How can a nanobody grip a site that mixes greasy loop side chains with a strand whose backbone offers hydrogen bonds? That is the problem posed by this surface of glutamate 5-kinase from Moraxella.

Target: MNNEITNEIATAFDSDLKDAVKPFTGERNSVLNGGLDDWLGESINTATAHYSGRGVFSRFSAKEVNDTILASDVKLICLQSEVSDTPQIDDVINGFRVVAINKDPADVSYTIQLRQV

Starting nanobody: QVQLQESGGGLVQPGGSLRLSCIASGRTSEIDYMGWFRQVPGKERTFVSGINVDRGITYYVNSVKGRFTISRDRAKNTVYLQMNSLKPEDTAVYYCAADLKGSTELYWGQGTQVTVSS

This is the structural model for those sequences.
Amino acid sequence: MNNEITNEIATAFDSDLKDAVKPFTGERNSVLNGGLDDWLGESINTATAHYSGRGVFSRFSAKEVNDTILASDVKLICLQSEVSDTPQIDDVINGFRVVAINKDPADVSYTIQLRQV
Amino acid sequence: QVQLQESGGGLVQPGGSLRLSCIASGRTSEIDYMGWFRQVPGKERTFVSGINVDRGITYYVNSVKGRFTISRDRAKNTVYLQMNSLKPEDTAVYYCAADLKGSTELYWGQGTQVTVSS
């Protein structure tokens, strides 16, 4: 089920909706783990991780805006298979700070709340 | 067994650019990470940049962030380090390194000299 839903969404991303799908990069400072302890030799807070993905950037609707979702926030929807790492709160995606990450009930996509830094 | 061969080092003026290459051969399917370290005579090797081979996640020490870009060509088992806006402080021997899945030790290339001097 998840594979078929993921394939259908990926097909939509690659077909008639490809102008709406944009590449993005994510950045995480102070990487704590990732199999890099031998590489860094020191505290990993002196290194940054970068990942990439594709997704659709949009706005939150007026009914979605509240005390925690600002009208100026950006909504990023992407397939989990289209992102090279798992996004985390306080990551920076295309210059915006990740404020929240939600998954759909089928666990195949992310809905990411982004905020101007 | 993995063998690493660096190339692309040289002498460049401050503000210039160089592109380092590292070709891996041997049991390359077991490589987990590849990347670059650098060493100034009399000091320890220090991490510069790395890439997770399967996921493509890239890592940079803060002193090179925004100036250096690591990338790879999976078909050629090659990792590149594009070094822009070079500073005299970047002068060092640059070593390619690879970490194999399940290994606790790194494989090293022979090194390539980068000299940034006015």
């Amino acid at each position: 089920m998840n594979n078929e839903i993921t394939n259908e969404i990926a097909t939509a991303f690659d077909s008639d909706l490809k102008d709406a799908v944009k590449p993005f990069t994510g950045e995480r400072n102070s990487v704590l783990n990732g199999g890099l302890d031998d590489w860094l030799g020191e505290s990993i807070n002196t290194a940054t991780a970068h990942y990439s993905g594709r997704g659709v950037f949009s706005r939150f609707s007026a009914k979605e805006v509240n005390d925690t979702i600002l009208a100026s926030d950006v909504k990023l929807i992407c397939l989990q298979s289209e992102v090279s790492d798992t996004p985390q709160i306080d990551d920076v995606i295309n210059g915006f700070r990740v404020v929240a990450i939600n998954k759909d009930p089928a666990d195949v996509s992310y809905t990411i709340q982004l905020r101007q830094v | 067994q993995v063998q690493l061969q660096e190339s692309g080092g040289g002498l460049v003026q401050p503000g210039g650019s160089l592109r380092l290459s590292c070709i891996a051969s041997g049991r390359t399917s077991e490589i987990d990470y590849m990347g670059w370290f650098r060493q100034v005579p009399g000091k320890e090797r220090t991490f510069v940049s790395g890439i997770n081979v399967d996921r493509g996640i890239t890592y940079y020490v803060n002193s090179v962030k925004g100036r250096f870009t690591i990338s790879r060509d999976r078909a050629k088992n090659t990792v590149y380090l594009q070094m822009n806006s070079l500073k005299p402080e970047d002068t060092a021997v640059y070593y390619c390194a690879a970490d194999l899945k399940g290994s606790t030790e790194l494989y090293w290339g022979q090194g390539t000299q980068v000299t940034v001097s006015s």

All structures and outcomes here come from computed predictions, not from measurements. Numbering runs sequentially along each chain, without an antibody scheme. Every change is made in the binder, and each mutant is built on and compared with the reference, the best design so far.

## Mutant 1

Problem: Ile57 in CDR2 rests against target Ser84 and Asp85, and Leu106 in CDR3 against target Trp39. Say whether Ile57→Asp with Leu106→Tyr hurts or helps predicted binding.

Solution: It hurts. No reliable binding pose emerges. Asp57 may be repelled by target Asp85, although the larger Tyr106 could also contribute.

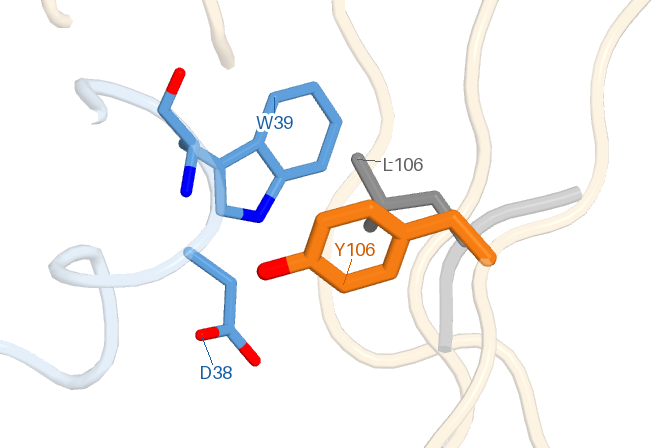
Leu106→Tyr is overlaid on the reference pose near target Asp38 and Trp39, with the old side chain gray, the new orange and the target blue. Throughout, dashed lines are the polar contacts of just the one model drawn; the text follows the consensus of the predictions, so the two can differ.

## Mutant 2

Problem: In CDR1, Tyr33 contacts target Leu36 and Trp39, while binder Gly35 grazes that tryptophan. Report the expected outcome of Tyr33→Phe with Gly35→Trp.

Solution: Binding is likely impaired relative to the reference. The pose becomes uncertain, perhaps because an indole cannot fit where glycine sits.

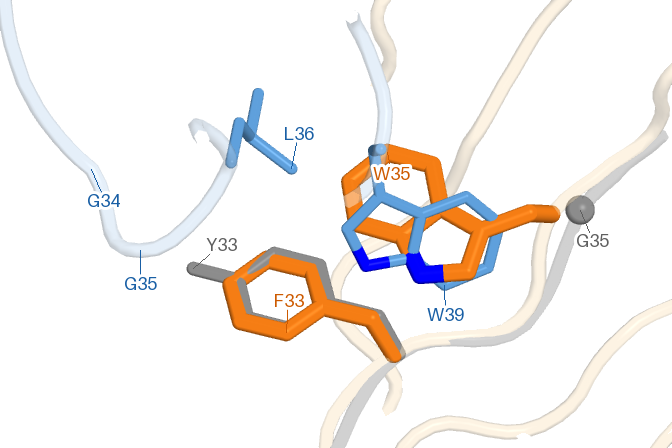
Tyr33→Phe and Gly35→Trp are overlaid near target Gly34, Gly35, Leu36 and Trp39.

## Mutant 3

Problem: Binder Gly35 skims target Trp39, and Thr58 in CDR2 shares a backbone hydrogen bond with target His50. For Gly35→Phe with Thr58→Gly, indicate the direction of any shift in binding.

Solution: Downward: predicted binding deteriorates. The new contacts are unresolved. Phenylalanine may crowd the interface, and glycine may loosen the paired strand.

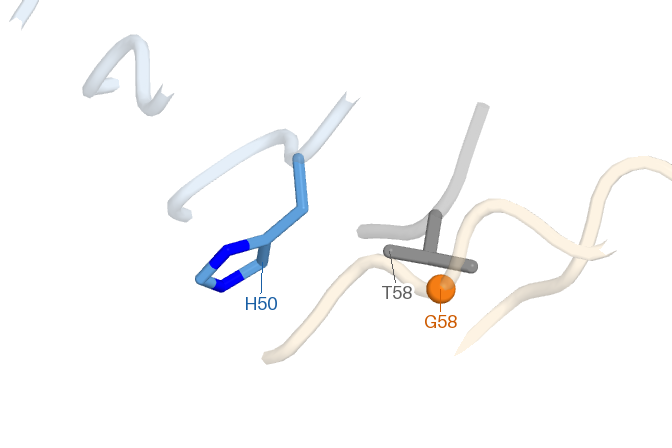
Thr58→Gly appears beside target His50.

## Mutant 4

Problem: Binder Gly35 lies just within reach of target Trp39, and Arg55 in CDR2 hydrogen-bonds to the backbone of target Ser84. What happens with Gly35→Glu and Arg55→Lys?

Solution: Predicted binding goes down. The binder cannot be placed reliably. Burying a carboxylate beside an indole may be costly, and the shorter lysine may miss the hydrogen bond.

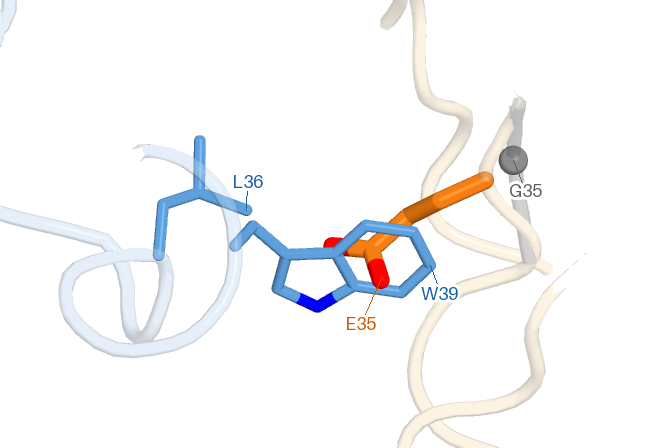
Gly35→Glu is overlaid near target Leu36 and Trp39.

## Mutant 5

Problem: Ile57 meets target Ser84 and Asp85, and Leu106 leans on target Trp39. Say whether Ile57→Leu with Leu106→Arg raises binding.

Solution: It doesn't; it lowers predicted binding. With the pose in doubt, either the altered branching at 57 or the new charge at 106 could be responsible.

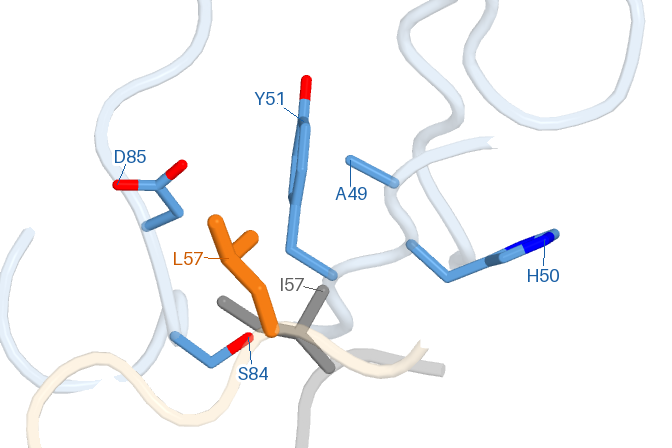
Ile57→Leu appears with target Ala49, His50, Tyr51, Ser84 and Asp85.

## Mutant 6

Problem: Tyr33 touches target Leu36 and Trp39, and Tyr59 in CDR2 touches target Leu36 and Ala49. Should Tyr33→Phe with Tyr59→His be considered a gain-of-binding mutant?

Solution: No, it is predicted to lose binding. No dependable arrangement is found. The smaller, more polar histidine may cover this nonpolar patch poorly.

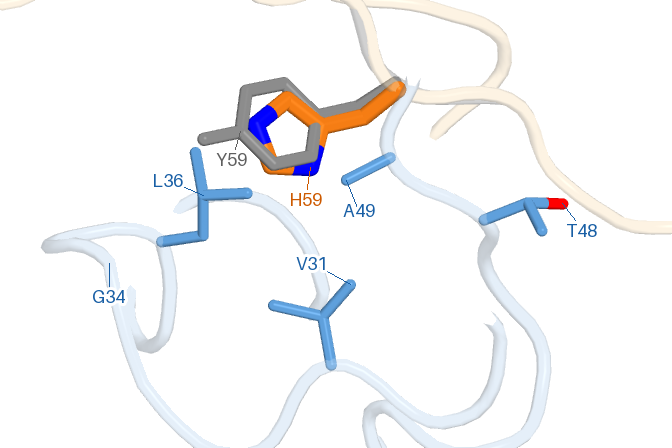
Tyr59→His is overlaid near target Val31, Gly34, Leu36, Thr48 and Ala49.

## Mutant 7

Problem: Binder Gly35 brushes target Trp39, and Ala97 in CDR3 sits against it. Say whether Gly35→Phe with Ala97→Val hurts or helps.

Solution: It hurts modelled binding, and the geometry is uncertain. Both mutants containing Phe35 fare worse, which suggests crowding, though neither isolates that change.

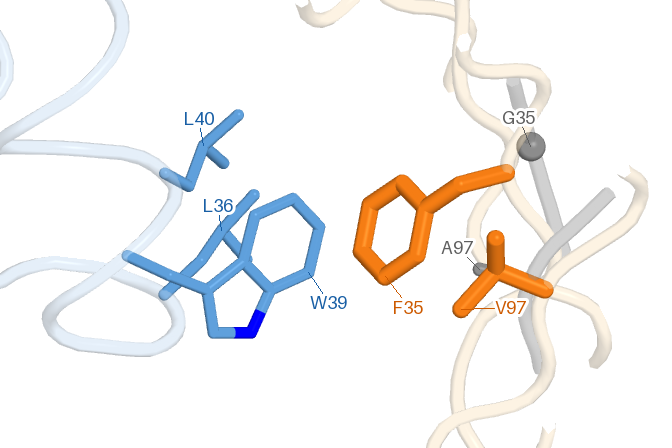
Gly35→Phe and Ala97→Val appear with target Leu36, Trp39 and Leu40.

## Mutant 8

Problem: Met34 in CDR1 scarcely reaches target Trp39, and Thr104 in CDR3 has no consistent target partner. Report the expected outcome of Met34→Ile with Thr104→Tyr.

Solution: Binding is likely comparable to the reference, so neither change is kept. Ile34 grazes target Trp39 and Tyr104 grazes target Asp38, contacts probably too marginal to matter.

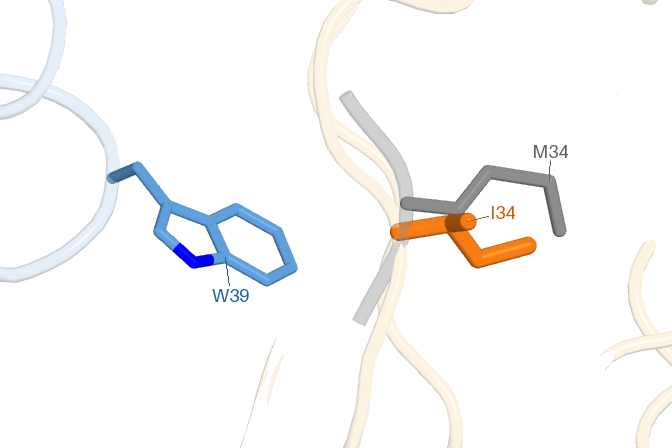
Met34→Ile appears near target Trp39.

## Mutant 9

Problem: Binder Gly35 and the CDR3 residue Ala98 both make glancing contact with target Trp39. For Gly35→Tyr with Ala98→Phe, indicate the direction of any shift.

Solution: Downward: computed binding deteriorates. The pose is unsettled, and two added rings may exceed the available room.

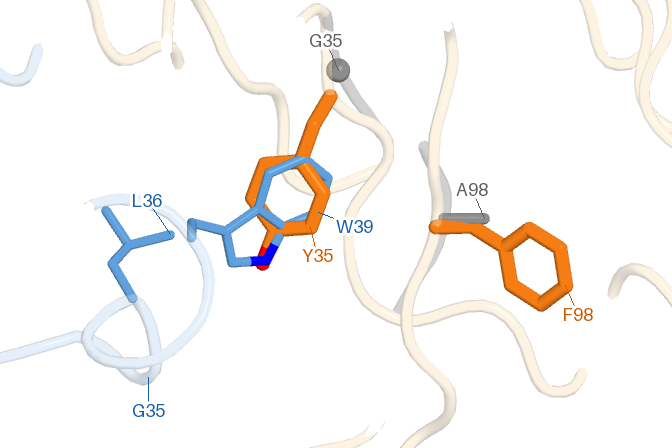
Gly35→Tyr and Ala98→Phe are overlaid near target Gly35, Leu36 and Trp39.

## Mutant 10

Problem: In CDR2, Gly56 skims target His50, while Ile57 lies against target Ser84 and Asp85. What happens with Gly56→Asp and Ile57→Ser?

Solution: Binding is expected to go down. No trustworthy pose results. Serine offers less packing surface, and losing glycine may strain the turn.

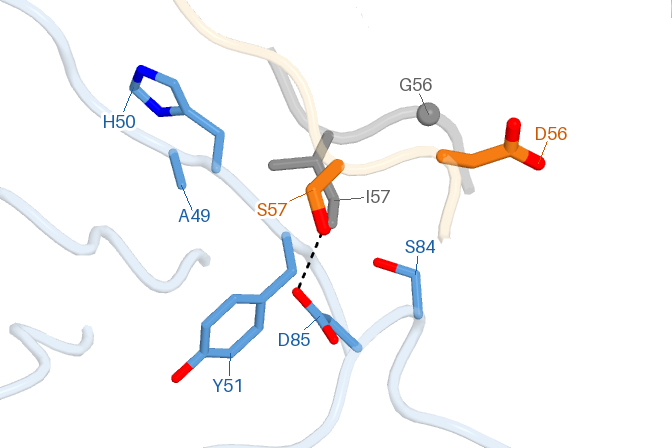
Gly56→Asp and Ile57→Ser appear with target Ala49, His50, Tyr51, Ser84 and Asp85.

## Mutant 11

Problem: In CDR3, Ala97 and Asp99 both contact target Trp39. Say whether Ala97→Trp with Asp99→His raises binding.

Solution: It does, by a large predicted margin, and this mutant replaces the starting design as the reference. Trp97 lies against target Trp39 and Leu40. His99 both touches and hydrogen-bonds to target Trp39, while binder Phe37 loses its contact with that residue. The two rings plausibly enclose the target indole better, but their contributions cannot be separated.

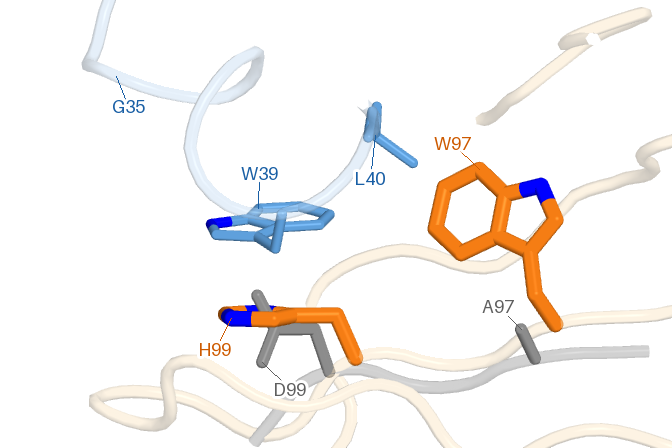
Ala97→Trp and Asp99→His appear with target Gly35, Trp39 and Leu40.

## Mutant 12

Problem: Thr58 pairs through its backbone with target His50, and Leu106 flanks target Trp39. Should Thr58→Asn with Leu106→Asp be considered a gain-of-binding mutant?

Solution: No, it loses much of its predicted binding. Its placement is unreliable. Aspartate puts charge where leucine covers the indole, and asparagine may support a strand less well than threonine.

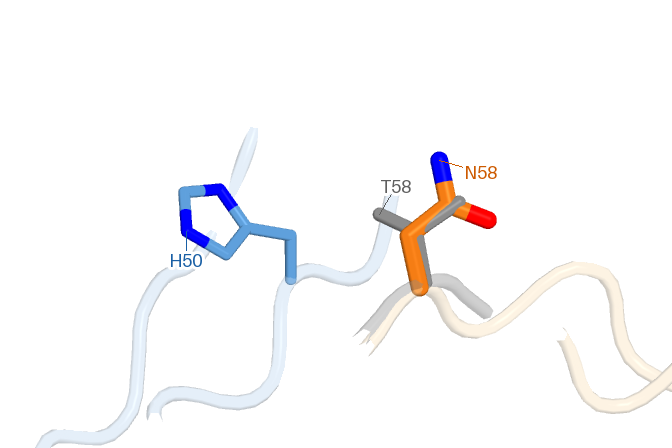
Thr58→Asn appears beside target His50.

## Mutant 13

Problem: Tyr59 contacts target Leu36 and Ala49, and Trp97 contacts target Trp39 and Leu40. Say whether Tyr59→Trp with Trp97→Met hurts or helps.

Solution: It hurts predicted binding greatly, leaving no clear pose. Methionine lacks a broad aromatic face, and tryptophan may be too large at 59.

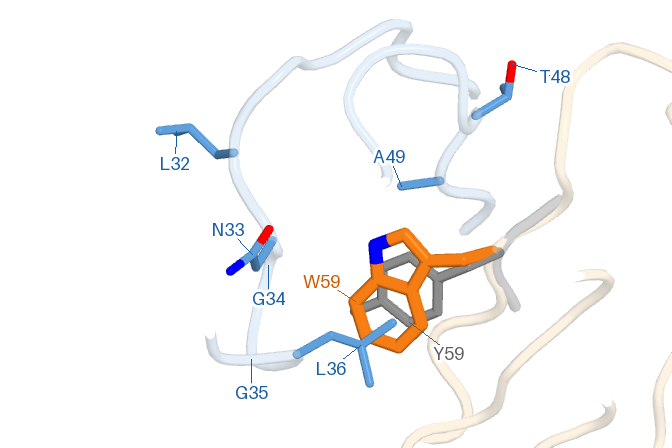
Tyr59→Trp appears with target residues including Leu36, Thr48 and Ala49.

## Mutant 14

Problem: Arg55 hydrogen-bonds to the backbone of target Ser84, and His99 touches and hydrogen-bonds to target Trp39. Report the expected outcome of Arg55→Val with His99→Trp.

Solution: Severe impairment is expected relative to the reference. The contacts cannot be established, but valine cannot make arginine's hydrogen bond, and a second tryptophan may overfill CDR3.

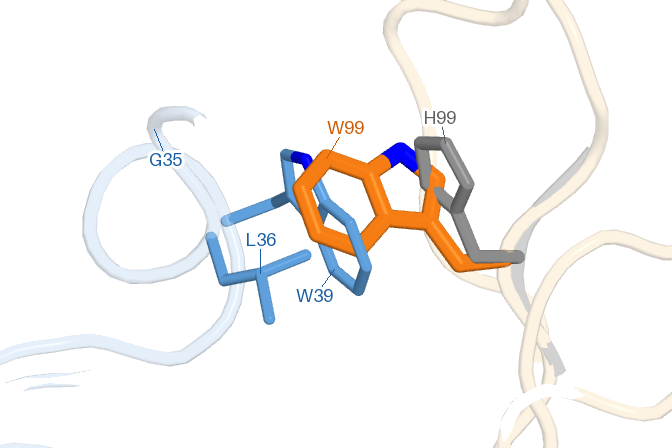
His99→Trp is overlaid near target Gly35, Leu36 and Trp39.

## Mutant 15

Problem: Arg55 bonds to the backbone of target Ser84, and Ser103 in CDR3 brushes target Trp39. For Arg55→Leu with Ser103→Pro, indicate the direction of any shift.

Solution: Downward: modelled binding deteriorates. Leu55 only grazes target Ser84, and Pro103 has no lasting target contact. The missing hydrogen bond is a likely cause, though proline may also reshape the loop.

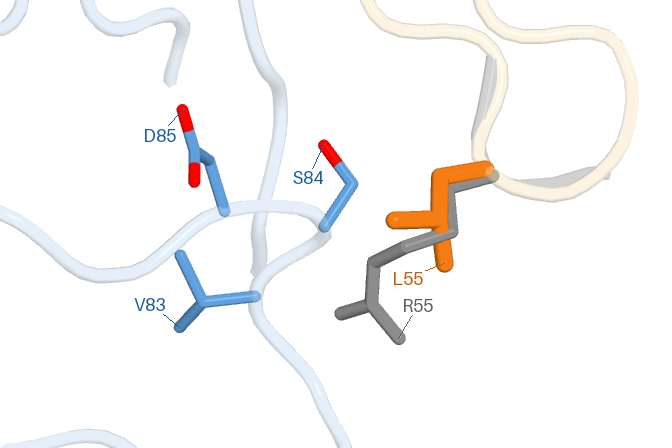
Arg55→Leu appears with target Val83, Ser84 and Asp85.

## Mutant 16

Problem: The reference retains Arg55, bonded to target Ser84, and Ser103, lightly touching target Trp39. What happens with Arg55→Phe and Ser103→Ile?

Solution: Predicted binding goes down sharply. Phe55 merely skims target Ser84, and Ile103 finds no steady partner. The hydrogen bond is lost again, but the contacts do not explain why this drop exceeds the previous one.

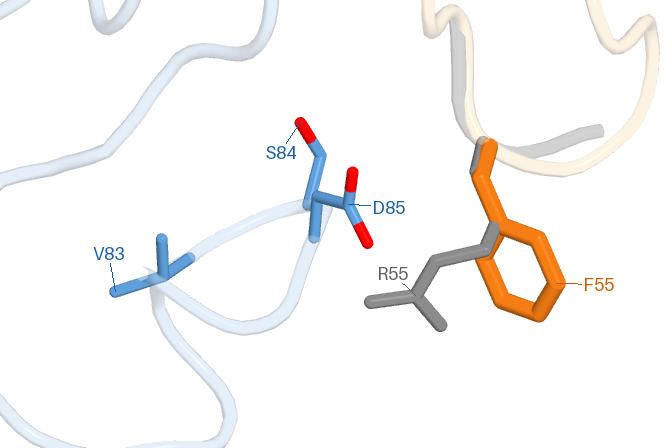
Arg55→Phe appears with target Val83, Ser84 and Asp85.

## Mutant 17

Problem: Tyr33 rests on target Leu36 and Trp39, while binder Gly35 now makes no consistent target contact. Say whether Tyr33→Phe with Gly35→Leu raises binding.

Solution: It does in the prediction, and this mutant becomes the reference. Phe33 meets target Gly35 and Leu36, and Leu35 also reaches target Leu36. Binder Asn62 gains packing against target Thr46, while binder Phe37 and Trp97 lose contact with target Leu40.

Phe33 also occurs in two losing mutants, so its value alone is unclear. Leucine may fill a space unsuited to rings or charge, although those alternatives were tested without Trp97 and His99.

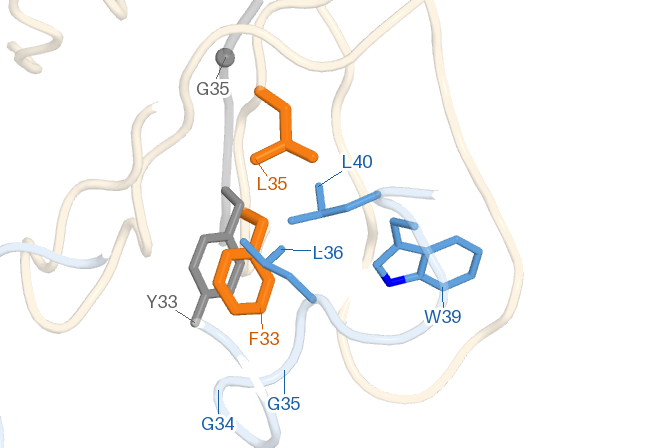
Tyr33→Phe and Gly35→Leu appear with target Gly34, Gly35, Leu36, Trp39 and Leu40.

## Mutant 18

Problem: Phe33 covers target Gly35 and Leu36, and His99 lies against target Trp39. Should Phe33→Arg with His99→Asn be considered a gain-of-binding mutant?

Solution: No, it suffers a large predicted loss. No convincing pose remains. Replacing both rings with charged or polar groups probably uncovers the hydrophobic patch.

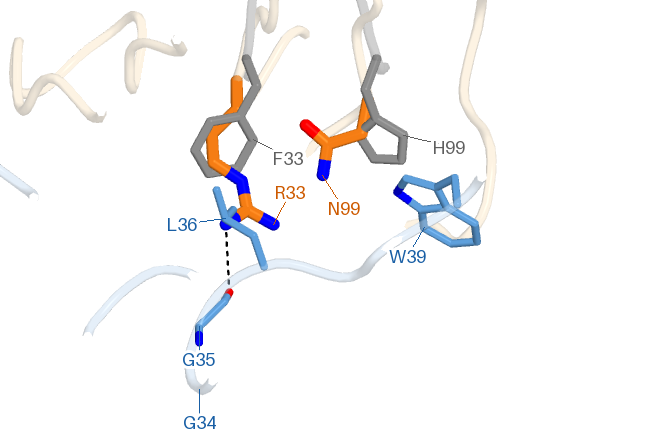
Phe33→Arg and His99→Asn appear with target Gly34, Gly35, Leu36 and Trp39.

## What the target wants

The best design is mutant 17, which carries Tyr33→Phe, Gly35→Leu, Ala97→Trp and Asp99→His. It is predicted to bind far better than the start, with a confidently modelled interface.

Final nanobody: QVQLQESGGGLVQPGGSLRLSCIASGRTSEIDFMLWFRQVPGKERTFVSGINVDRGITYYVNSVKGRFTISRDRAKNTVYLQMNSLKPEDTAVYYCWAHLKGSTELYWGQGTQVTVSS

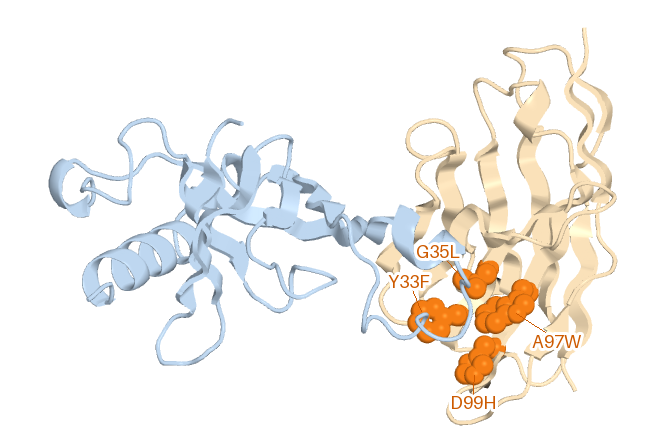
The final complex shows the target in pale blue and the binder in pale orange, with side chains that differ from the start as orange spheres.

The predictions favor a largely nonpolar cover over target Leu36 and Trp39. Binder Phe33, Leu35 and Tyr59 surround the leucine, while Trp97, His99 and Leu106 surround the tryptophan. Nearby, framework Phe47 meets target Leu40 and Ser43.

The favored designs also keep their polar anchors. Binder Thr58, Tyr60 and Asn62 pair through their backbones with target His50, Thr48 and Thr46, and binder Lys65 forms a salt bridge with target Glu27, though of these only position 58 was varied. At the loop bearing target Ser84, binder Arg55 supplies a hydrogen bond and Ile57 supplies branched, nonpolar packing.

Because the changes come in pairs, advice on single positions is inferred. The predictions argue against aromatic or acidic residues at binder position 35, hydrophobic replacements at 55, small polar residues at 57, charge at 33 or 106, and giving up the rings at 97 and 99.